The target is the roadblock-type dynein light chain of Cryptococcus neoformans var. grubii.

Target sequence: MQSAPEVETTLARLSTYRNIRGVMVLTRTRHTADTSNTSDTAVLQTTGTVFEGDGGKRYASAVESIVGGVTKALKECDESDEPKFMRIRTKKHELIITPDDKYVLVVLQDPGQ

Starting nanobody, numbered sequentially along the chain: QVQLQESGGGLVQPGGSLRLSCAASGDFASILMMGWYRQAPGHQRELVAVKILLQKADYTESVKGRFTISRDNARKMVYLQMNSLKPEDTAVYYCNADSLLGSGSSADDYDYWGQGTQVTVSS

Backbone model:
């Protein structure tokens, strides 16, 4: 079970690494299944300048889309399945996404530190 | 880089309790995912418990309510508290961790395993 102290402790721990560009914690709230464009994912806390202002909003939106799309795809294969841990190596960075019922923790880091 | 060593296994009677410890050396703070697996003779290794960052811990169905995974950052330890033990819990238990991408190398650079500790629940 996560709590506010656990969130702060986790962000502090991860922020000690130079290769981490930022850490972002998103909160999740679910409405009815028919709400197709409900953005119930809100930024709870961030570290790193990459996630300040518009950067944070863009990444939060991107993460929401990734989690939603992967969840939908997996459920087409197995209705009871869901994503738990994703490492996505991009041309520029590595994006780590760990979705849960209440929270999504996101790390943006440089590969090959 | 992380190195893992399990301890705390042993022989215990049904209904008993045991706490497995996994001592981590190296970059403990980099651990993103920690878990316990077990393997009984003649069976495939199976997931027992996993904790990923801020997620709720997850457990295989047969141990829910009896086992608890936890992490102690100050002591650089990962634990598996095992209560109400049953003969079917008999297995070698392995600690597993996945860490931040450190020095950028092969696909296995961030997936670490301990050597295992034997748990025997005898009637």
């Amino acid at each position: 079970m996560q709590s506010a102290p656990e969130v702060e402790t986790t962000l502090a721990r991860l922020s000690t690494y130079r290769n981490i560009r930022g850490v972002m914690v998103l909160t999740r709230t679910r409405h009815t299944a028919d709400t197709s464009n409900t953005s119930d994912t809100a930024v709870l806390q961030t570290t790193g300048t990459v996630f300040e202002g518009d950067g944070g909003k863009r990444y939060a939106s991107a993460v929401e889309s990734i989690v939603g799309g992967v969840t939908k795809a997996l459920k087409e294969c197995d209705e009871s399945d869901e994503p738990k841990f994703m490492r996505i190596r991009t041309k520029k960075h590595e994006l780590i996404i760990t979705p849960d019922d209440k929270y999504v923790l996101v790390v943006l880091q440089d590969p090959g530190q | 880089q992380v190195q893992l060593q399990e301890s705390g296994g042993g022989l215990v009677q049904p209904g008993g309790s045991l706490r497995l410890s996994c001592a981590a050396s190296g970059d403990f703070a980099s651990i993103l995912m920690m878990g316990w697996y077990r393997q009984a003779p003649g069976h495939q290794r199976e997931l027992v418990a996993v904790k990923i960052l801020l997620q709720k811990a997850d457990y295989t169905e047969s141990v829910k309510g009896r086992f608890t995974i936890s992490r102690d950052n100050a002591r650089k330890m990962v634990y598996l508290q095992m209560n109400s033990l049953k003969p079917e819990d008999t297995a070698v238990y392995y600690c597993n961790a996945d860490s931040l991408l450190g020095s950028g190398s092969s696909a296995d650079d961030y997936d670490y395993w301990g050597q295992g500790t034997q748990v025997t629940v005898s009637s």

All structures and effects described here come from computation, not from experiment.

Q: Would the nanobody edits L54→S and L101→M be a predicted gain or loss for binding?

A: A large loss, with no reliable pose. In the starting design, L54 in CDR2 nestles among the target's E6, V7, T10, V25 and L105, while L101 in CDR3 touches target P111. Small, polar serine probably cannot fill that largely nonpolar patch, though either edit could be responsible.

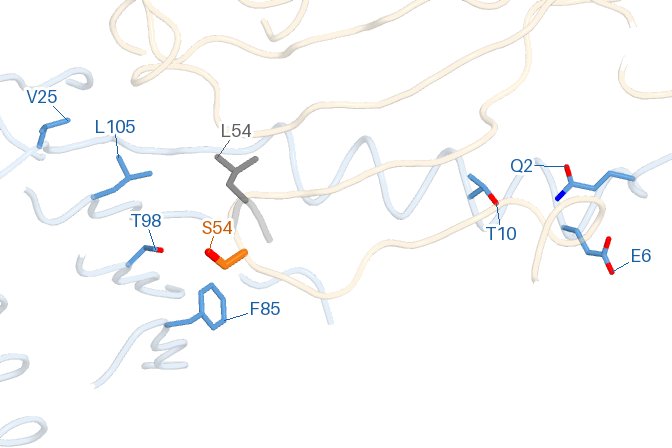
L54→S near target E6, T10, V25 and L105, with the old side chain gray, the new one orange and target residues blue. In every panel, a dashed line is a polar contact in that particular model; the text follows the consensus of the predictions, so the two can differ.

Q: Is the L54→A, S103→Y variant predicted to bind less well than the running best?

A: Yes, far less well, again without a dependable pose. The binder's S103 only grazes target G112 and Q113. Alanine keeps position 54 nonpolar but shortens it, suggesting that bulk matters there, although the new tyrosine may also interfere.

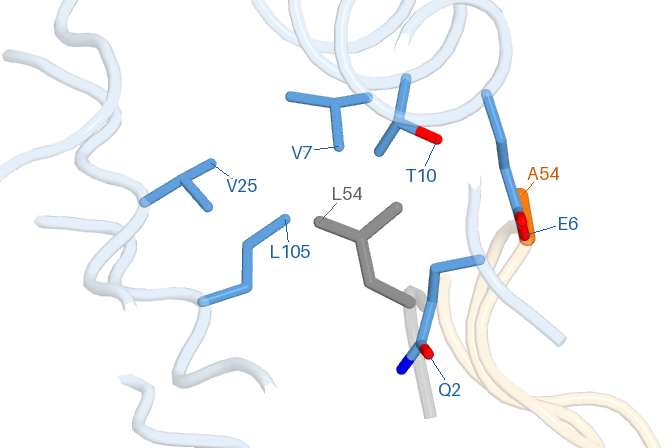
L54→A, laid onto the earlier pose, near target V7, T10, V25 and L105.

Q: Is the L100→Y, G102→H variant expected to bind worse?

A: No, about equally. The pose shifts, and position 100 trades target Y17 and I20 for F85 and R87. H102 adds hydrogen bonds to target N19, E94, Q109 and G112, but the binder's D98, S99 and Y110 lose their hold on target R87. The gains and losses seem to cancel.

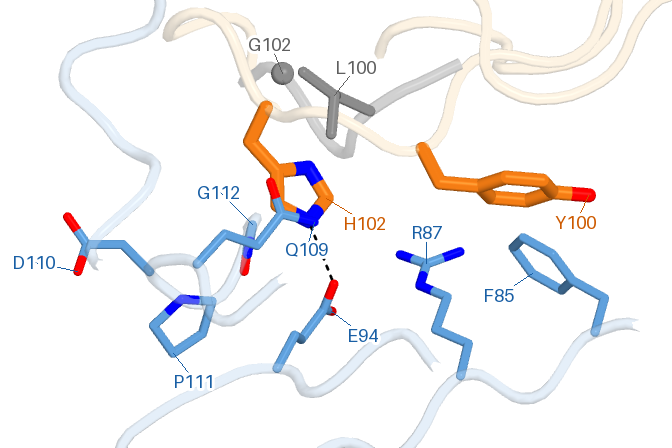
L100→Y and G102→H near target F85, R87, E94 and Q109.

Q: In short, what is the expected effect of I31→V with G102→P?

A: Essentially none. Position 31 in CDR1 hydrogen-bonds to target R13 through its backbone, which valine does equally well. P102 makes no lasting contact, but the glycine had little to lose.

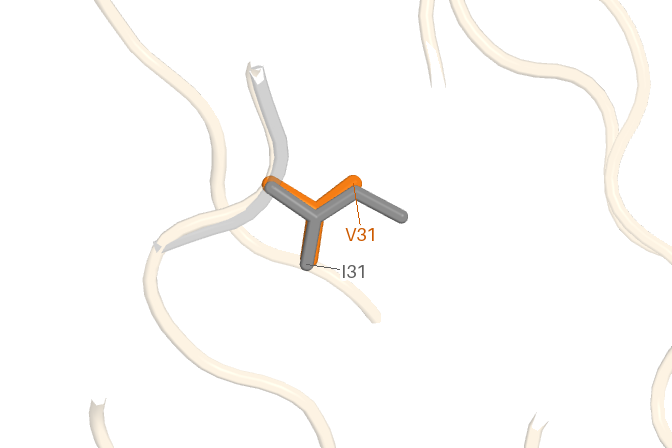
I31→V, with no target residue close enough to draw.

Q: Can the D27→L, L54→N variant out-bind the running best in the model?

A: No, it falls far short and finds no convincing pose. Leucine cannot reproduce the side-chain hydrogen bonding available to D27, which bonds to target Y17. Asparagine is near leucine's size but polar, so position 54 may need greasiness as well as bulk. The two effects cannot be separated.

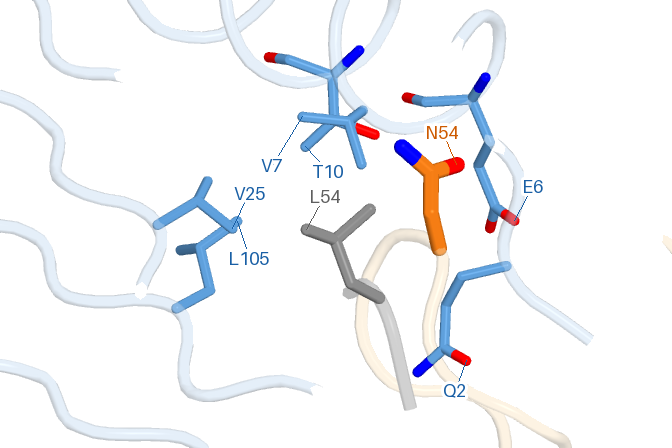
L54→N, laid onto the earlier pose, near target V7, T10, V25 and L105.

Q: Would L101→I with G102→P be a computed gain or loss?

A: Neither one. Position 101 gives up its contact with target P111, while P102 settles against target G112. This stretch of CDR3 appears to contribute little at this stage.

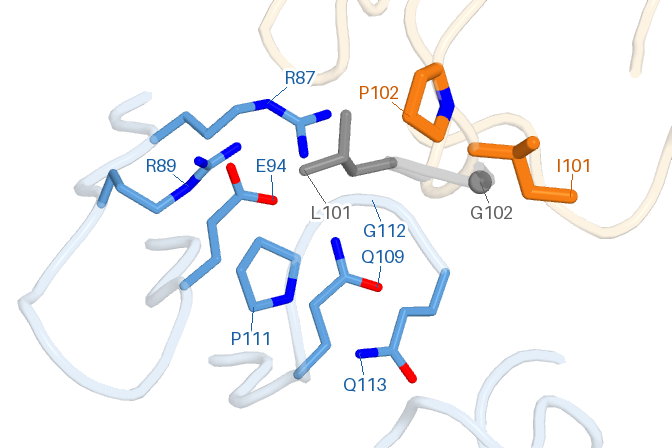
L101→I and G102→P near target Q109, P111 and G112.

Q: Does the model have the A29→D, L54→I variant binding less well?

A: No, it binds better and becomes the running best. D29 keeps the backbone hydrogen bond to target R13 and also reaches Y17; its negative charge plausibly suits the arginine. I54, still bulky and nonpolar, exchanges target V25 for Y103 and gains a backbone bond to Q2. Both edits carry forward and share the credit.

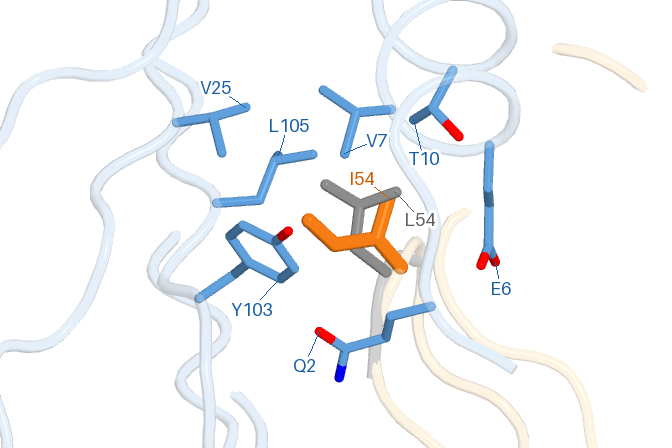
L54→I near target Q2, V7, T10, Y103 and L105.

Q: Is the L53→F, S99→K variant going to bind worse, by prediction?

A: Yes, worse. F53 extends from target T98 to L14, L105 and V107, and K99 preserves the backbone bond to target R87. However, the binder's L32 loses target I96, and its L100 loses Y17. The ring may displace its neighbours, or lysine may sit poorly near the positive R87.

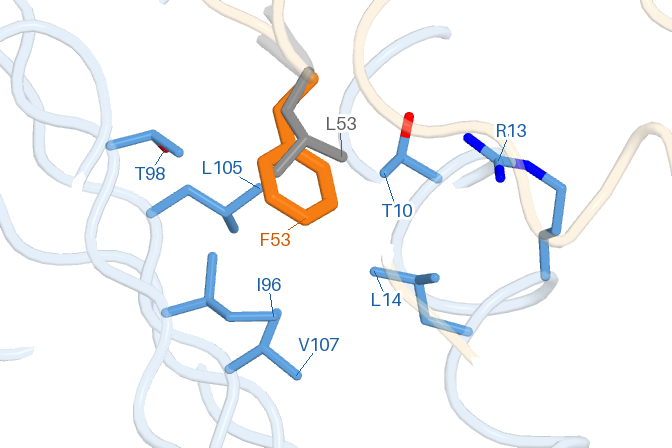
L53→F near target L14, T98, L105 and V107.

Q: Briefly, how are D29→N and Y110→H expected to affect binding?

A: They are expected to enhance it, and both enter the running best. N29 keeps the same contacts with target R13 and Y17. H110 in CDR3 stays against target R87 but drops tyrosine's hydrogen bonds to R89 and E94. Meanwhile the binder's L101 meets target E94 and replaces L100 as backbone partner to Q109. The smaller ring may let the loop settle better.

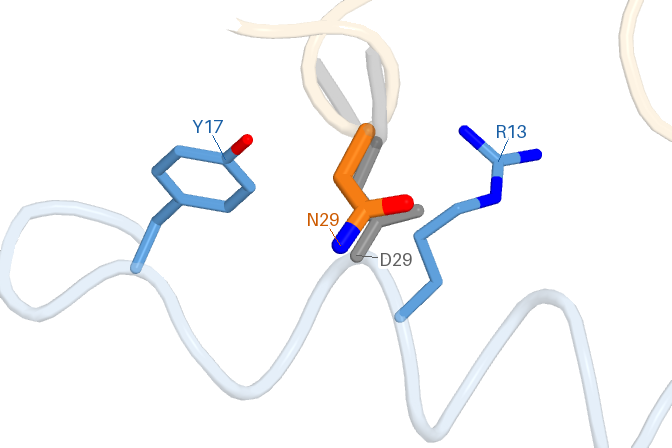
D29→N beside target R13 and Y17.

Q: Can the L100→I, H110→Y variant out-bind the running best computationally?

A: No, it falls short. I100 keeps target Y17 and I20 and adds L14, and Y110 regains a hydrogen bond to target R89. Yet the binder's L101 loses its E94 contact and Q109 bond, which may matter more.

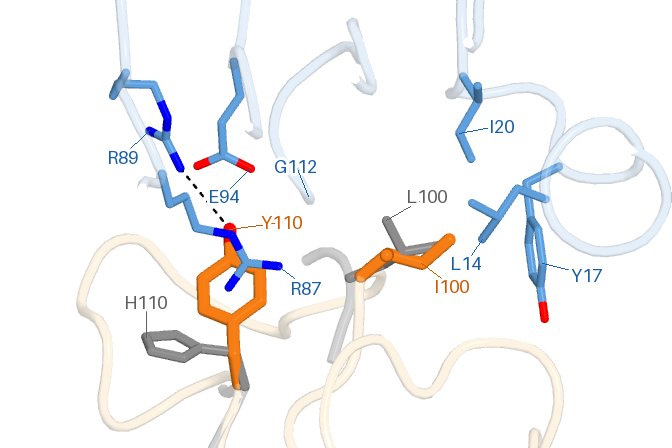
L100→I and H110→Y near target L14, Y17, I20, R87 and R89.

Q: Would Q55→G with H110→Y be a modelled gain or loss?

A: A large loss. Q55 in CDR2 hydrogen-bonds to the target backbone at K84, T98 and P99, which glycine gives up. The binder's K51 also loses its salt bridge to target E6, and I31 its bond to R13. Y110's new bonds to target R89 and G112 apparently do not compensate, but neither edit can be blamed alone.

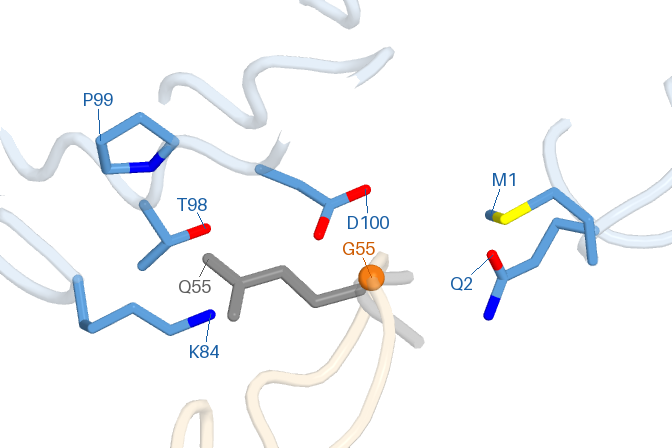
Q55→G near target K84, T98, P99 and D100.

Q: Is the D27→N, H110→Y variant computed to bind less well than the running best?

A: Yes, less well. N27 still touches target Y17 but no longer hydrogen-bonds to it. With Y110 back, the binder's L101 again loses target E94 and Q109. Tyrosine's return is common to three setbacks, which suggests that histidine fits better.

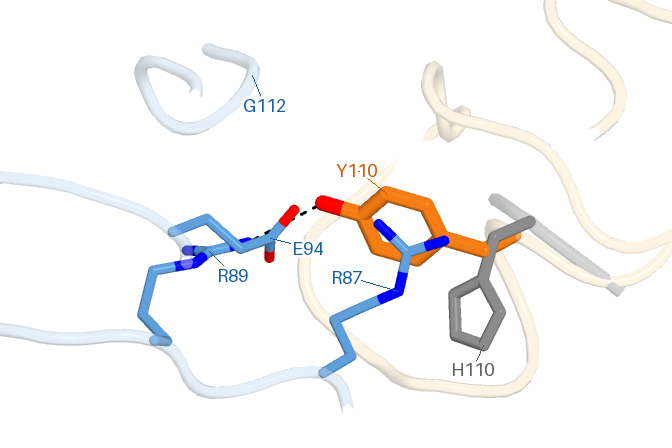
H110→Y near target R87, R89, E94 and G112.

Q: Is the N29→D, Q55→G variant predicted to bind worse?

A: No, better, and both edits join the running best. D29 now forms a salt bridge with target R13. Glycine again forfeits Q55's hydrogen bonds, and the K51 salt bridge goes too, but the binder's L32, V50 and L53 gain target L14, K84 and T10, respectively. Q55 is therefore dispensable here, and glycine's earlier poor showing may reflect its company, Y110 and an uncharged N29.

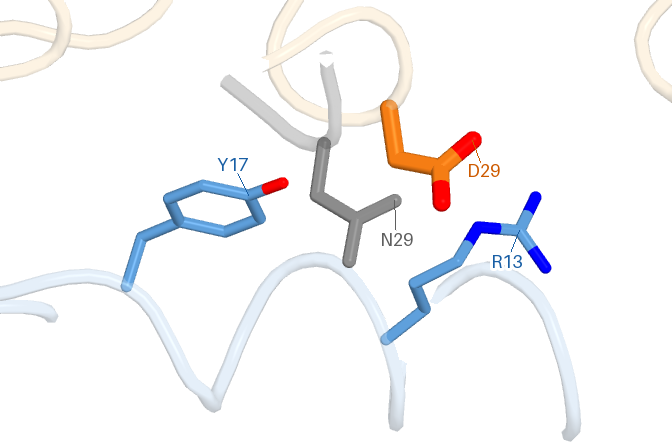
N29→D beside target R13 and Y17.

Q: What effect should be expected from I54→M with L101→Y?

A: Sharply diminished binding. The pose shifts, with M54 leaving target Y103 for V7, T10 and L105. Y101 abandons target E94, Q109 and P111 for Y17, and the recent gains at binder L32, V50 and L53 vanish. Either the ring fits badly or being nonpolar is not enough at position 54.

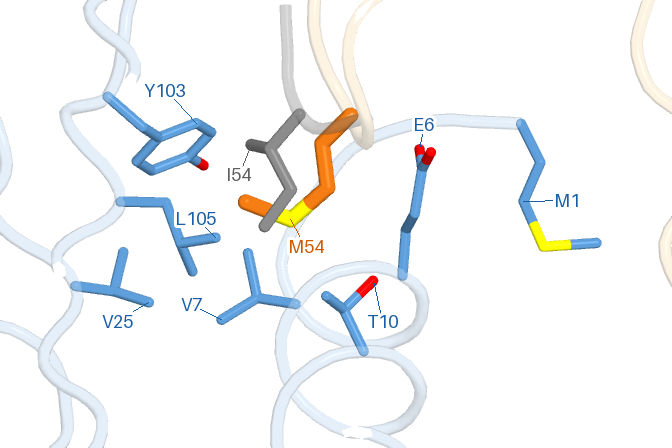
I54→M near target V7, T10, Y103 and L105.

Q: Can the S99→A, L101→G variant out-bind the running best, as modelled?

A: No, it falls short. A99 retains the backbone bond to target R87, but G101 loses leucine's fit against target E94, Q109 and P111. The binder's D108 also loses its salt bridge to target R89. The missing leucine is the likelier cause.

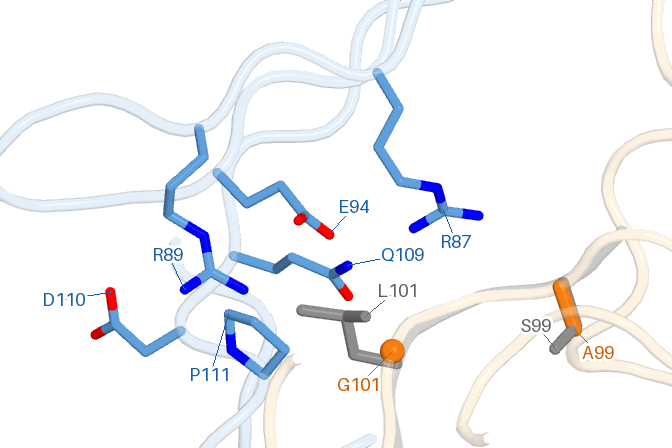
L101→G and S99→A near target R87, E94, Q109 and P111.

Q: Would D27→T with G102→P be a predicted gain or loss?

A: A loss. T27 only brushes target Y17, where aspartate rests against it, and P102 hardly reaches target N19. The binder's V50 and K56 also let go of target K84, which the local changes do not explain. Proline was tolerated in earlier backgrounds, so suspicion leans toward T27.

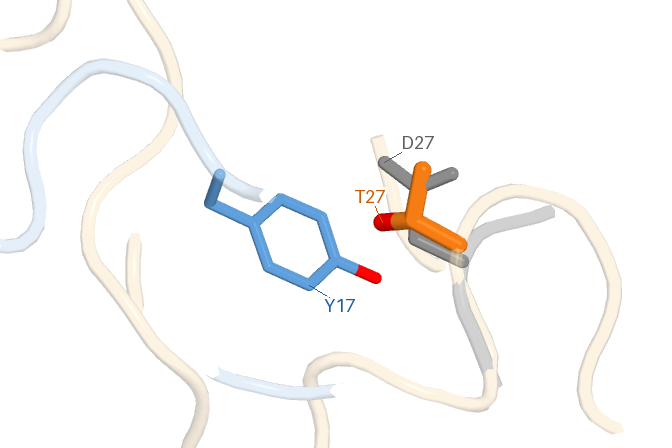
D27→T beside target Y17.

The best design overall carries A29→D, L54→I, Q55→G and Y110→H, and is predicted to bind far better than the start, with a confidently modelled interface.

Final sequence: QVQLQESGGGLVQPGGSLRLSCAASGDFDSILMMGWYRQAPGHQRELVAVKILIGKADYTESVKGRFTISRDNARKMVYLQMNSLKPEDTAVYYCNADSLLGSGSSADDHDYWGQGTQVTVSS

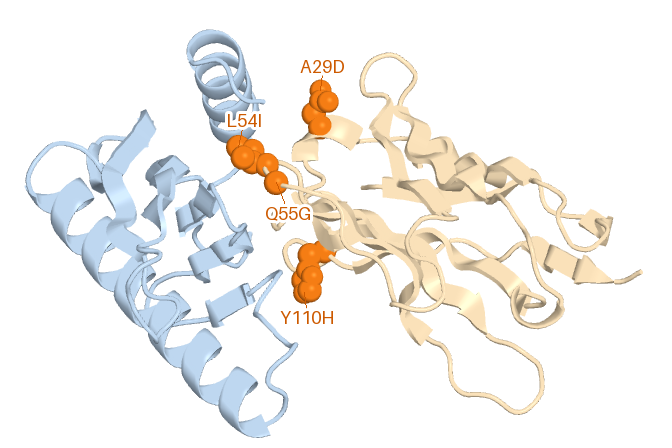
The final complex, with the target pale blue, the binder pale orange and side chains that differ from the start as orange spheres.

Q: What does this target want from a binder?

A: The predictions favor aspartates at binder positions 27 and 29, facing target Y17 and R13. They favor aliphatic side chains at 32, 53 and 54 against target L14, F85, I96, Y103 and L105, with isoleucine or leucine at 54. In CDR3, leucines at 100 and 101 cover target Y17, I20, Q109 and P111, while D98 and D108 pair with target R87 and R89, and H110 lies against R87. Glycine works at 55 alongside D29 and H110.

The predictions disfavor small or polar residues at 54, replacing D27, glycine or tyrosine at 101, and returning to tyrosine at 110. Because every candidate pairs two edits, these preferences remain inferences. Extra contacts at an edited position often come with losses elsewhere, so the whole interface needs watching.